The starting design is a nanobody against an MmcQ-like protein from Flavobacteriia.

Target: MNRDQVIHFCENLPHAEATFPFDEHTLVFKIAGKMFALLPLEKDPQMGLKFPPDLLEALRDEHPAIFHGAYMNPTHWGGVYLDGTAASGELQTWIKTSYNLVVAKLPRAQRTQYPLLP

Starting design: EVQLLESGGGEVQPGGSLRLSCAASGFTVSSNAMSWYRQAPGKQREWVSTISISGGTVYAESVKGRFTISRDNAKNTLYLQMSSLRAEDTAVYYCATTLLGPGGLYVDFDDYWGQGTLVTVKP

Computed backbone of the complex, before any changes:
Amino acid sequence: MNRDQVIHFCENLPHAEATFPFDEHTLVFKIAGKMFALLPLEKDPQMGLKFPPDLLEALRDEHPAIFHGAYMNPTHWGGVYLDGTAASGELQTWIKTSYNLVVAKLPRAQRTQYPLLP
Amino acid sequence: EVQLLESGGGEVQPGGSLRLSCAASGFTVSSNAMSWYRQAPGKQREWVSTISISGGTVYAESVKGRFTISRDNAKNTLYLQMSSLRAEDTAVYYCATTLLGPGGLYVDFDDYWGQGTLVTVKP
Repeated sequence: MNRDQVIHFCENLPHAEATFPFDEHTLVFKIAGKMFALLPLEKDPQMGLKFPPDLLEALRDEHPAIFHGAYMNPTHWGGVYLDGTAASGELQTWIKTSYNLVVAKLPRAQRTQYPLLP
Repeated sequence: EVQLLESGGGEVQPGGSLRLSCAASGFTVSSNAMSWYRQAPGKQREWVSTISISGGTVYAESVKGRFTISRDNAKNTLYLQMSSLRAEDTAVYYCATTLLGPGGLYVDFDDYWGQGTLVTVKP
């Protein structure tokens, strides 16, 4: 998946909000007001995603598409190249993981409005 | 304590104009990106516009050319000048900011929101 295909996939996730909370160059997808994907539009195709810390540590060591993204908390956020190094199924799985991590951390009263993705 | 207070909403005829204000306290408007969002009845909240720290502006496609975001740093206030208003612009308008966490990272920061001001464009 390229940047445009990733944007289209994120836009079609339930309750996803496309926003520019910082500037015109940084597209941020939010669920319930919380960031789950960050796409710099002026850089080489890449994105930031939230991961479980153990999975992120393993992916950084083993997966060539995963890198340490600047300006992100390295415990929970990983950079992902959108240059064809990752398969489309892997990208979709990682995006859904990020979305579901955000939903899982919502207050209990809010969680019923935001079903986890399969 | 961070507080955002919107004002300037009201009823207007189609094609009319309104200026929304957002008074900020507990942080400096000029040192943070500032945004407007809106939520129409029964719809998902949508992003409207942002002014960056450097003063750059970006708009949702649905409002480009009709809305202008600006700020007055001396008054610590954000504005939204709305022109050529349409029925679909009827919504509660919120000002918002996302404050960076310790160390200036883009991480898990909640947006800070005002309570909103209602704009009604008559059919």

Residues are numbered sequentially along each chain, not by an antibody scheme. The binder's framework, CDR1 and CDR2 lie along the target stretch from His15 to Glu24. Its CDR3 loop meets the target's aromatic Phe22, Tyr71 and Trp77 and forms salt bridges with target Lys30, Lys34 and Lys50. All structures and binding changes here are computed, not measured. Every mutation is in the binder, and the starting design is the first working design.

## Design 1

Does changing valine 107 to tyrosine and aspartate 110 to tyrosine improve affinity?

Prediction: No, affinity drops. In the working design, Val107 rests against target Trp77 and Asp110 pairs with target Lys34. The variant cannot be placed reliably. Added bulk or the missing charge may be responsible, and neither mutation is kept.

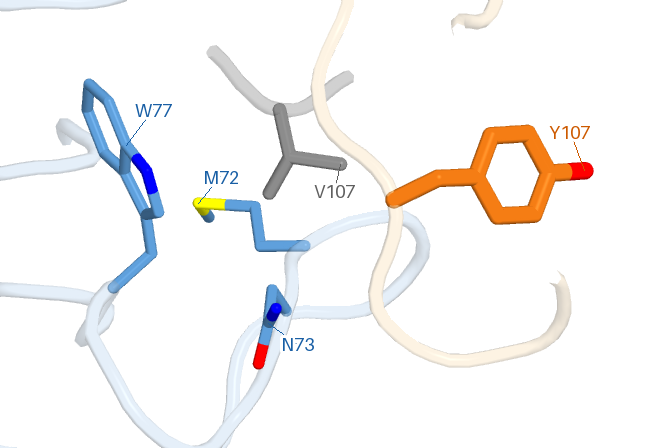
Valine 107 (gray) to tyrosine (orange), overlaid on the earlier pose, with target Met72, Asn73 and Trp77 (blue). Dashes in these pictures mark polar contacts in a single prediction; the text follows the consensus of the predictions, so the two can differ.

## Design 2

Would threonine 98 to glutamate, with valine 107 to histidine, strengthen the grip?

Prediction: No, it weakens the grip greatly. The original residues touch target Phe22 and Trp77, respectively, and no dependable pose emerges after the change. Those aromatic surfaces may be poor partners for larger, more polar side chains. The working design stands.

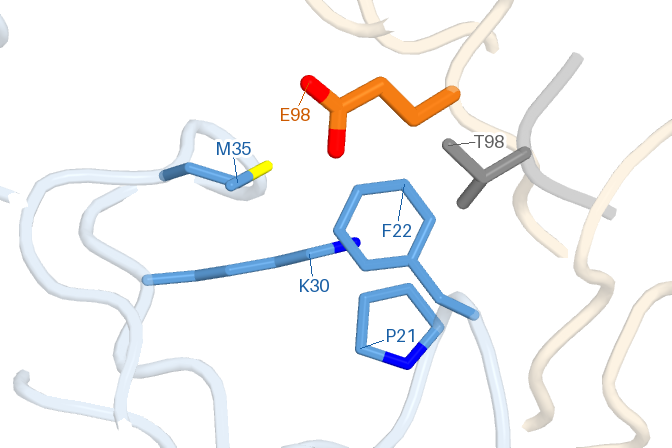
Threonine 98 to glutamate, with target Pro21, Phe22, Lys30 and Met35.

## Design 3

If we change alanine 33 to proline and tyrosine 106 to leucine, do we lose affinity?

Prediction: No, affinity is roughly kept. Pro33 touches target Phe22 as alanine does. Leu106 gives up tyrosine's packing on target Phe22 and Leu38 and its backbone hydrogen bond to Tyr71, only grazing that loop. New contacts, from binder Tyr37 to target Lys30 and binder Phe109 to target Trp77, may compensate. Neither mutation is carried forward.

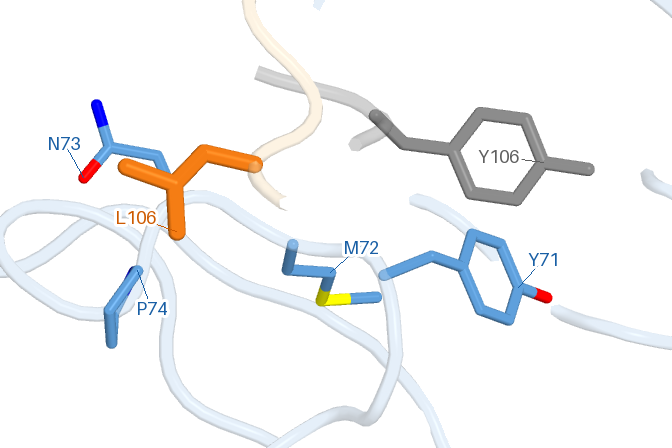
Tyrosine 106 to leucine, with the old binder overlaid on the new pose beside target Tyr71, Met72 and Asn73.

## Design 4

Would aspartate 111 to lysine be a gain or a loss for binding?

Prediction: A large loss. Asp111, in CDR3, forms a salt bridge with target Lys30. The variant's pose is uncertain, but reversing the charge probably turns attraction into repulsion. Aspartate stays.

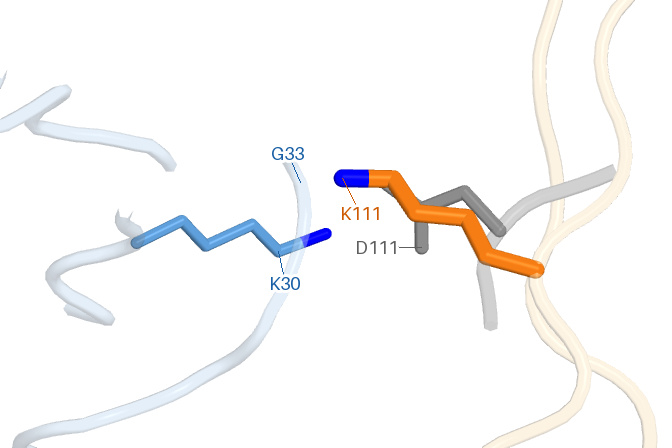
Aspartate 111 to lysine, overlaid on the earlier pose, with target Lys30 and Gly33.

## Design 5

In the model, does aspartate 111 to glutamate tighten or loosen the complex?

Prediction: It tightens the complex. Glu111 keeps the salt bridge to target Lys30 and also reaches Met35, plausibly thanks to its extra methylene group. Binder Tyr37 gains a hydrogen bond to the same lysine, and binder Thr50 settles against target Pro21 and Phe22. This becomes the working design.

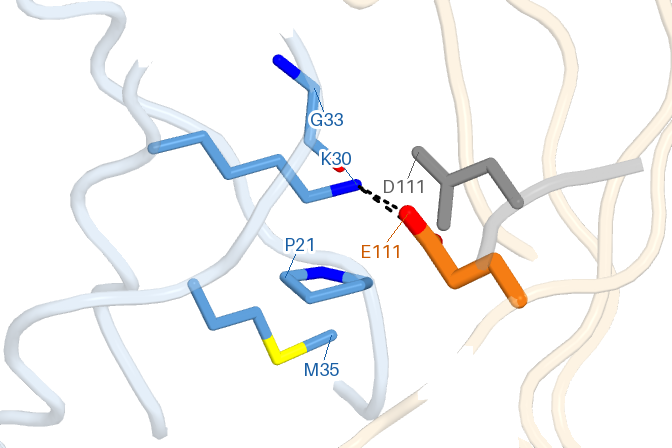
Aspartate 111 to glutamate, with target Pro21, Lys30 and Met35.

## Design 6

Can valine 58 to tyrosine improve affinity for the target?

Prediction: No, affinity drops sharply. Val58, in CDR2, fits against target Phe20 and Glu24. With tyrosine there is no trustworthy pose, perhaps because the ring needs more room than this spot offers. Valine stays.

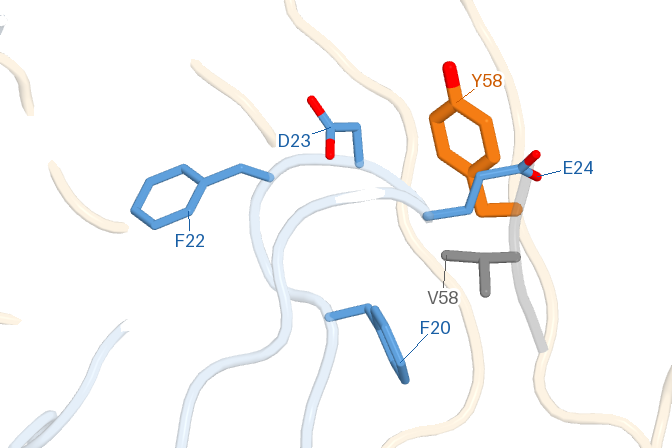
Valine 58 to tyrosine, with target Phe20, Phe22, Asp23 and Glu24.

## Design 7

Would phenylalanine 109 to tyrosine strengthen the binder's hold?

Prediction: Yes, it strengthens binding. Phe109, in CDR3, contacts target Phe22, Met35, Leu38, Met72 and Trp77, whereas Tyr109 keeps only Phe22 and the binder shifts. Binder Ser52 now hydrogen-bonds to target Glu24, binder Thr98 bonds to the backbone of target Pro21, and binder Leu100 meets Phe22. The contacts that Tyr37 and Thr50 gain in design 5 disappear.

The added hydroxyl may be ill suited to the greasy patch, favoring a pose with better contacts elsewhere. Tyr109 joins the working design.

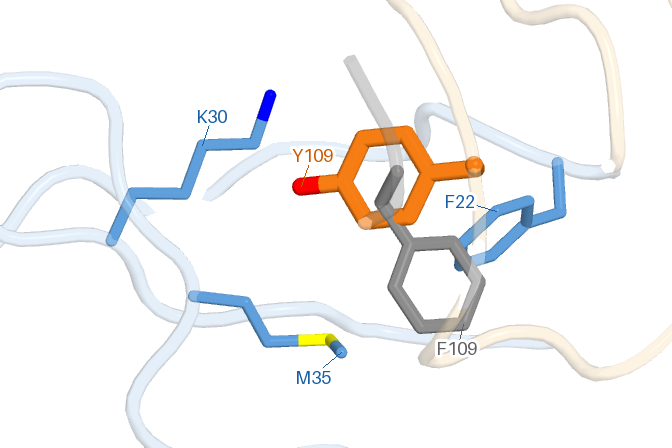
Phenylalanine 109 to tyrosine, with the old binder overlaid on the new pose beside target Phe22, Lys30 and Met35.

## Design 8

If we change glutamate 111 to glutamine, do we lose affinity?

Prediction: Yes, affinity falls steeply. The salt bridge to target Lys30 becomes a hydrogen bond. Binder Tyr37 also bonds to that lysine, while binder Tyr106 loses a hydrogen bond to target Asp23. Since glutamine is nearly glutamate's shape but neutral, the charge appears to be what matters. Glu111 stays.

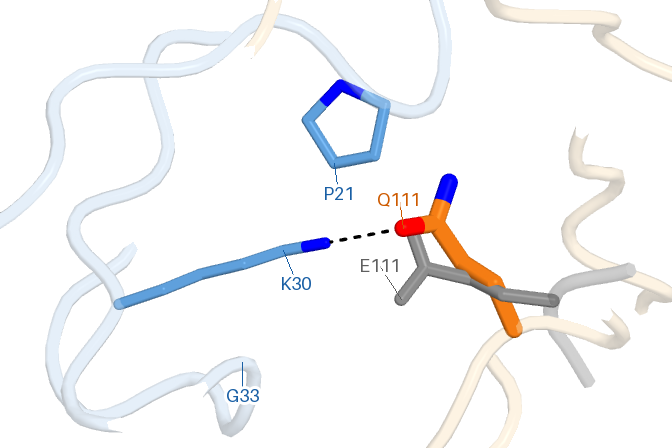
Glutamate 111 to glutamine, with target Pro21, Lys30 and Gly33.

## Design 9

Is tyrosine 109 to methionine a gain or a loss for binding?

Prediction: A large loss. Met109 only brushes target Phe22. The contacts that binder Ser52, Thr98 and Leu100 acquire in design 7 vanish, although Tyr37 regains its bond to target Lys30. A flexible chain seems unable to brace the pose as the ring does, and tyrosine is retained.

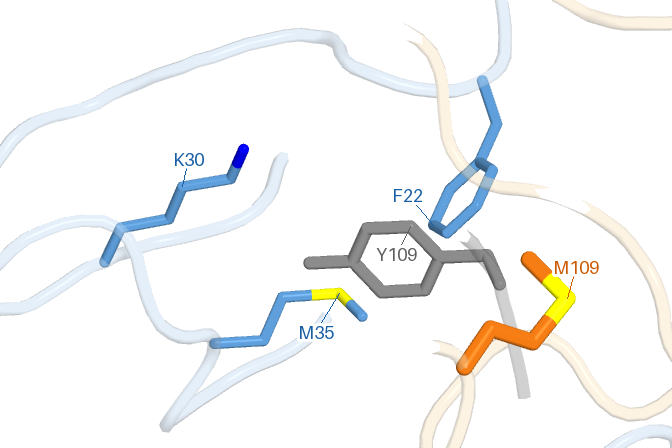
Tyrosine 109 to methionine, with target Phe22, Lys30 and Met35.

## Design 10

Does tyrosine 109 to valine tighten or loosen the modelled complex?

Prediction: It loosens the complex. Val109 still packs against target Phe22, which may be why it costs less than methionine. However, binder Thr98 loses its bond to target Pro21, and binder Tyr106 lets go of target Asp23 and Thr26. New hydrogen bonds from binder Tyr37 and Asp108 to target Lys30 and Trp77, respectively, apparently do not make up the difference. Tyr109 stays.

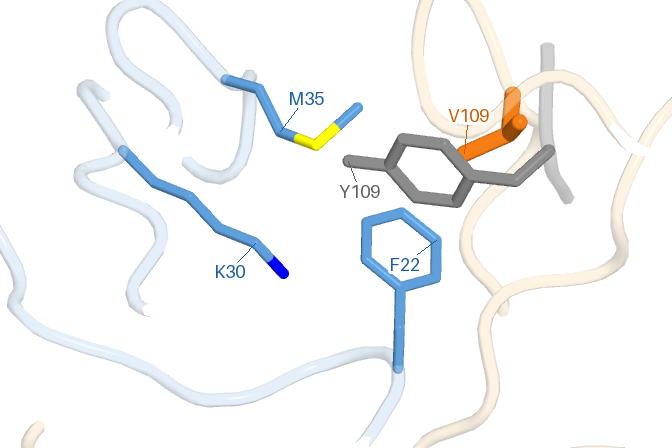
Tyrosine 109 to valine, with target Phe22, Lys30 and Met35.

## Design 11

Does serine 52 to threonine improve this binder's affinity?

Prediction: No, affinity drops a long way. Ser52, in CDR2, lies against target Asp23 and hydrogen-bonds to Glu24. The variant has no reliable placement. Threonine keeps a hydroxyl, so its extra methyl may crowd the loop or turn that hydroxyl away. Serine remains.

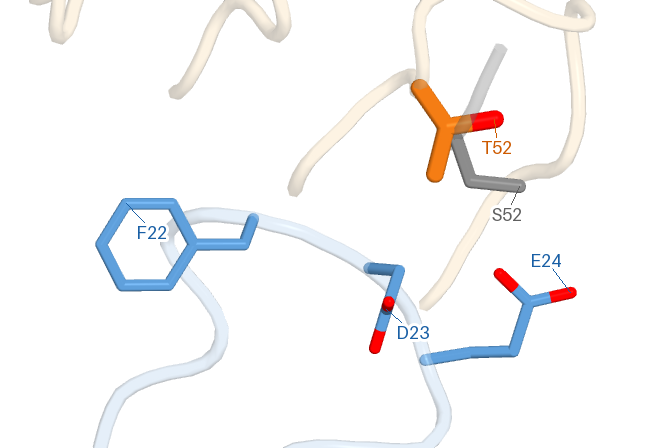
Serine 52 to threonine, with target Phe22, Asp23 and Glu24.

## Design 12

Would alanine 33 to serine, with threonine 98 to valine, strengthen the grip?

Prediction: Yes, it strengthens binding. The hydrogen bond to the backbone of target Pro21 passes from Thr98 in CDR3 to Ser33 in CDR1. Val98 lays a nonpolar surface against Pro21, and both new residues keep contact with target Phe22. The mutations look complementary, though neither can be credited alone. Both enter the working design.

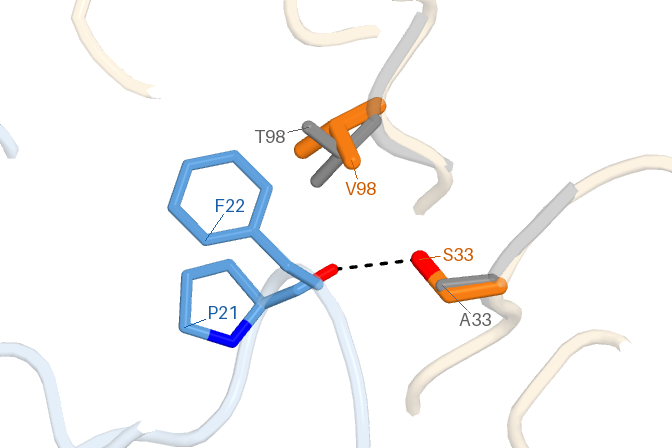
Threonine 98 to valine and alanine 33 to serine, with target Pro21 and Phe22.

## Design 13

If we change glycine 56 to asparagine and valine 107 to phenylalanine, do we lose affinity?

Prediction: Yes, affinity falls. Asn56, in CDR2, hydrogen-bonds to target Glu24, which glycine hardly reaches. Phe107 keeps valine's contacts with target Met35, Met72 and Trp77, trading Asn73 for Leu38 and Gly48. Binder Tyr109 gains target Met35, while binder Tyr106 loses target Thr26. These contacts do not readily explain the decline. Both mutations are dropped.

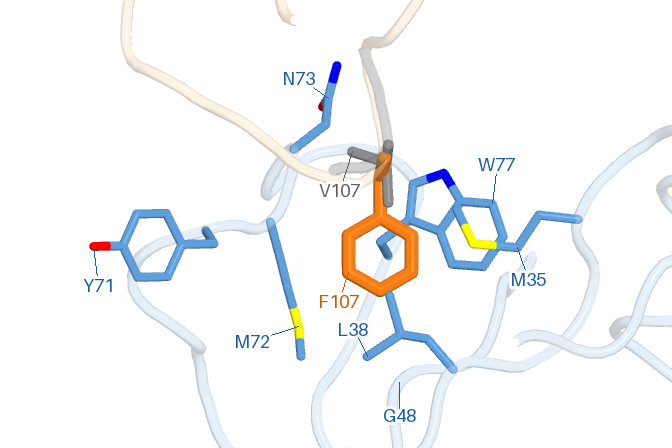
Valine 107 to phenylalanine, with target Met35, Leu38, Gly48, Met72 and Trp77.

## Design 14

Would glycine 56 to tyrosine, with leucine 100 to phenylalanine, be a gain or a loss?

Prediction: A large loss. Gly56 sits at the edge of target Glu24, and Leu100 leans on target Phe22. The variant finds no convincing pose, and either new ring could be too bulky. The working design is unchanged.

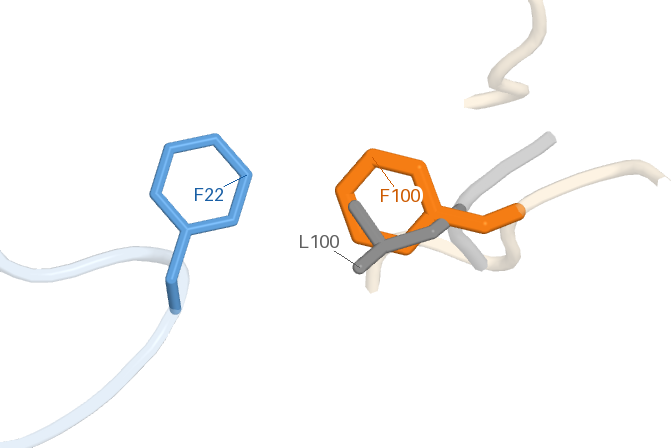
Leucine 100 to phenylalanine, overlaid on the earlier pose, with target Phe22.

## Design 15

In the model, does threonine 50 to isoleucine tighten or loosen the complex?

Prediction: It loosens the complex greatly. Thr50, in CDR2, touches target Phe20 and hydrogen-bonds to its backbone. The new arrangement is uncertain, but isoleucine is larger and lacks a hydroxyl, so it probably forfeits that bond. Threonine stays.

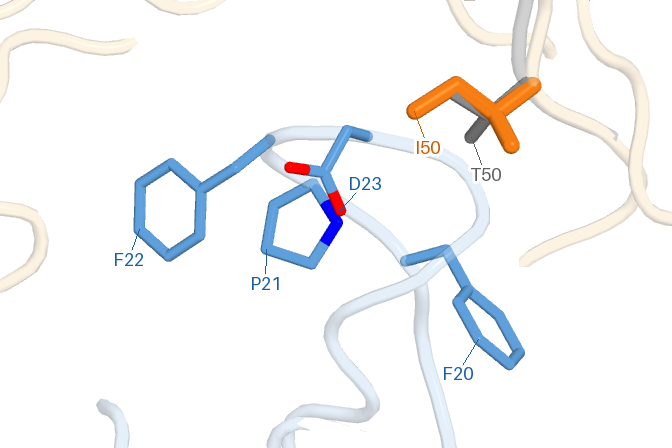
Threonine 50 to isoleucine, with target Phe20, Pro21 and Phe22.

## Design 16

Does tyrosine 106 to isoleucine improve affinity?

Prediction: No, affinity drops. Ile106 still meets target Phe22 and Leu38, but loses packing with Thr26 and Tyr71 and the hydrogen bonds to Asp23 and the Tyr71 backbone. Binder Tyr109 picks up target Met35, apparently too little to compensate. Tyr106 is retained.

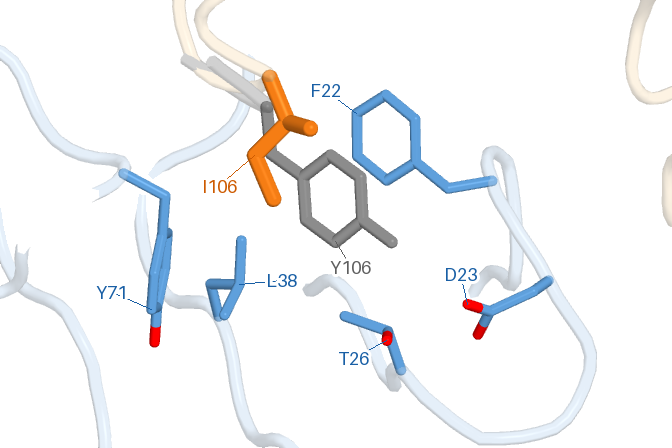
Tyrosine 106 to isoleucine, with target Phe22, Asp23, Thr26, Leu38 and Tyr71.

## What the target wants

The best overall is design 12, predicted to bind far better than the start, with moderate confidence in its modelled interface. It carries alanine 33 to serine, threonine 98 to valine, phenylalanine 109 to tyrosine and aspartate 111 to glutamate.

Final design: EVQLLESGGGEVQPGGSLRLSCAASGFTVSSNSMSWYRQAPGKQREWVSTISISGGTVYAESVKGRFTISRDNAKNTLYLQMSSLRAEDTAVYYCATVLLGPGGLYVDYDEYWGQGTLVTVKP

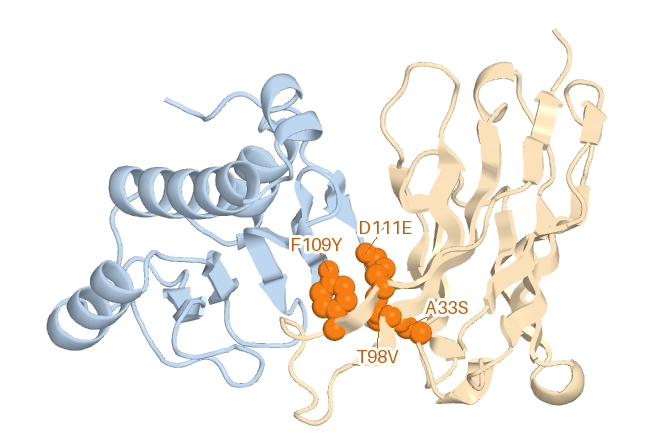
The final complex, with the target pale blue, the binder pale orange and the side chains that differ from the start as orange spheres.

The predictions favor a binder that wraps the target loop from Phe20 to Glu24. Binder Val98, Leu100, Tyr106 and Tyr109 surround target Phe22, while the binder's small hydroxyl-bearing Ser33, Thr50 and Ser52 hydrogen-bond to the loop. Tyrosine is the preferred residue among those tried at binder position 109. At 106 it beats isoleucine, although leucine is tolerated alongside Pro33 in the starting background. Opposite target Lys30, binder position 111 favors a negative charge, with glutamate ahead of aspartate.

The predictions disfavor neutralizing or reversing that charge, and adding bulk at binder positions 50, 52 or 58. Larger residues at 56, 100 and 107, and glutamate at 98, also appear in designs with weaker predicted binding, but only in paired mutations, so those cautions are less certain.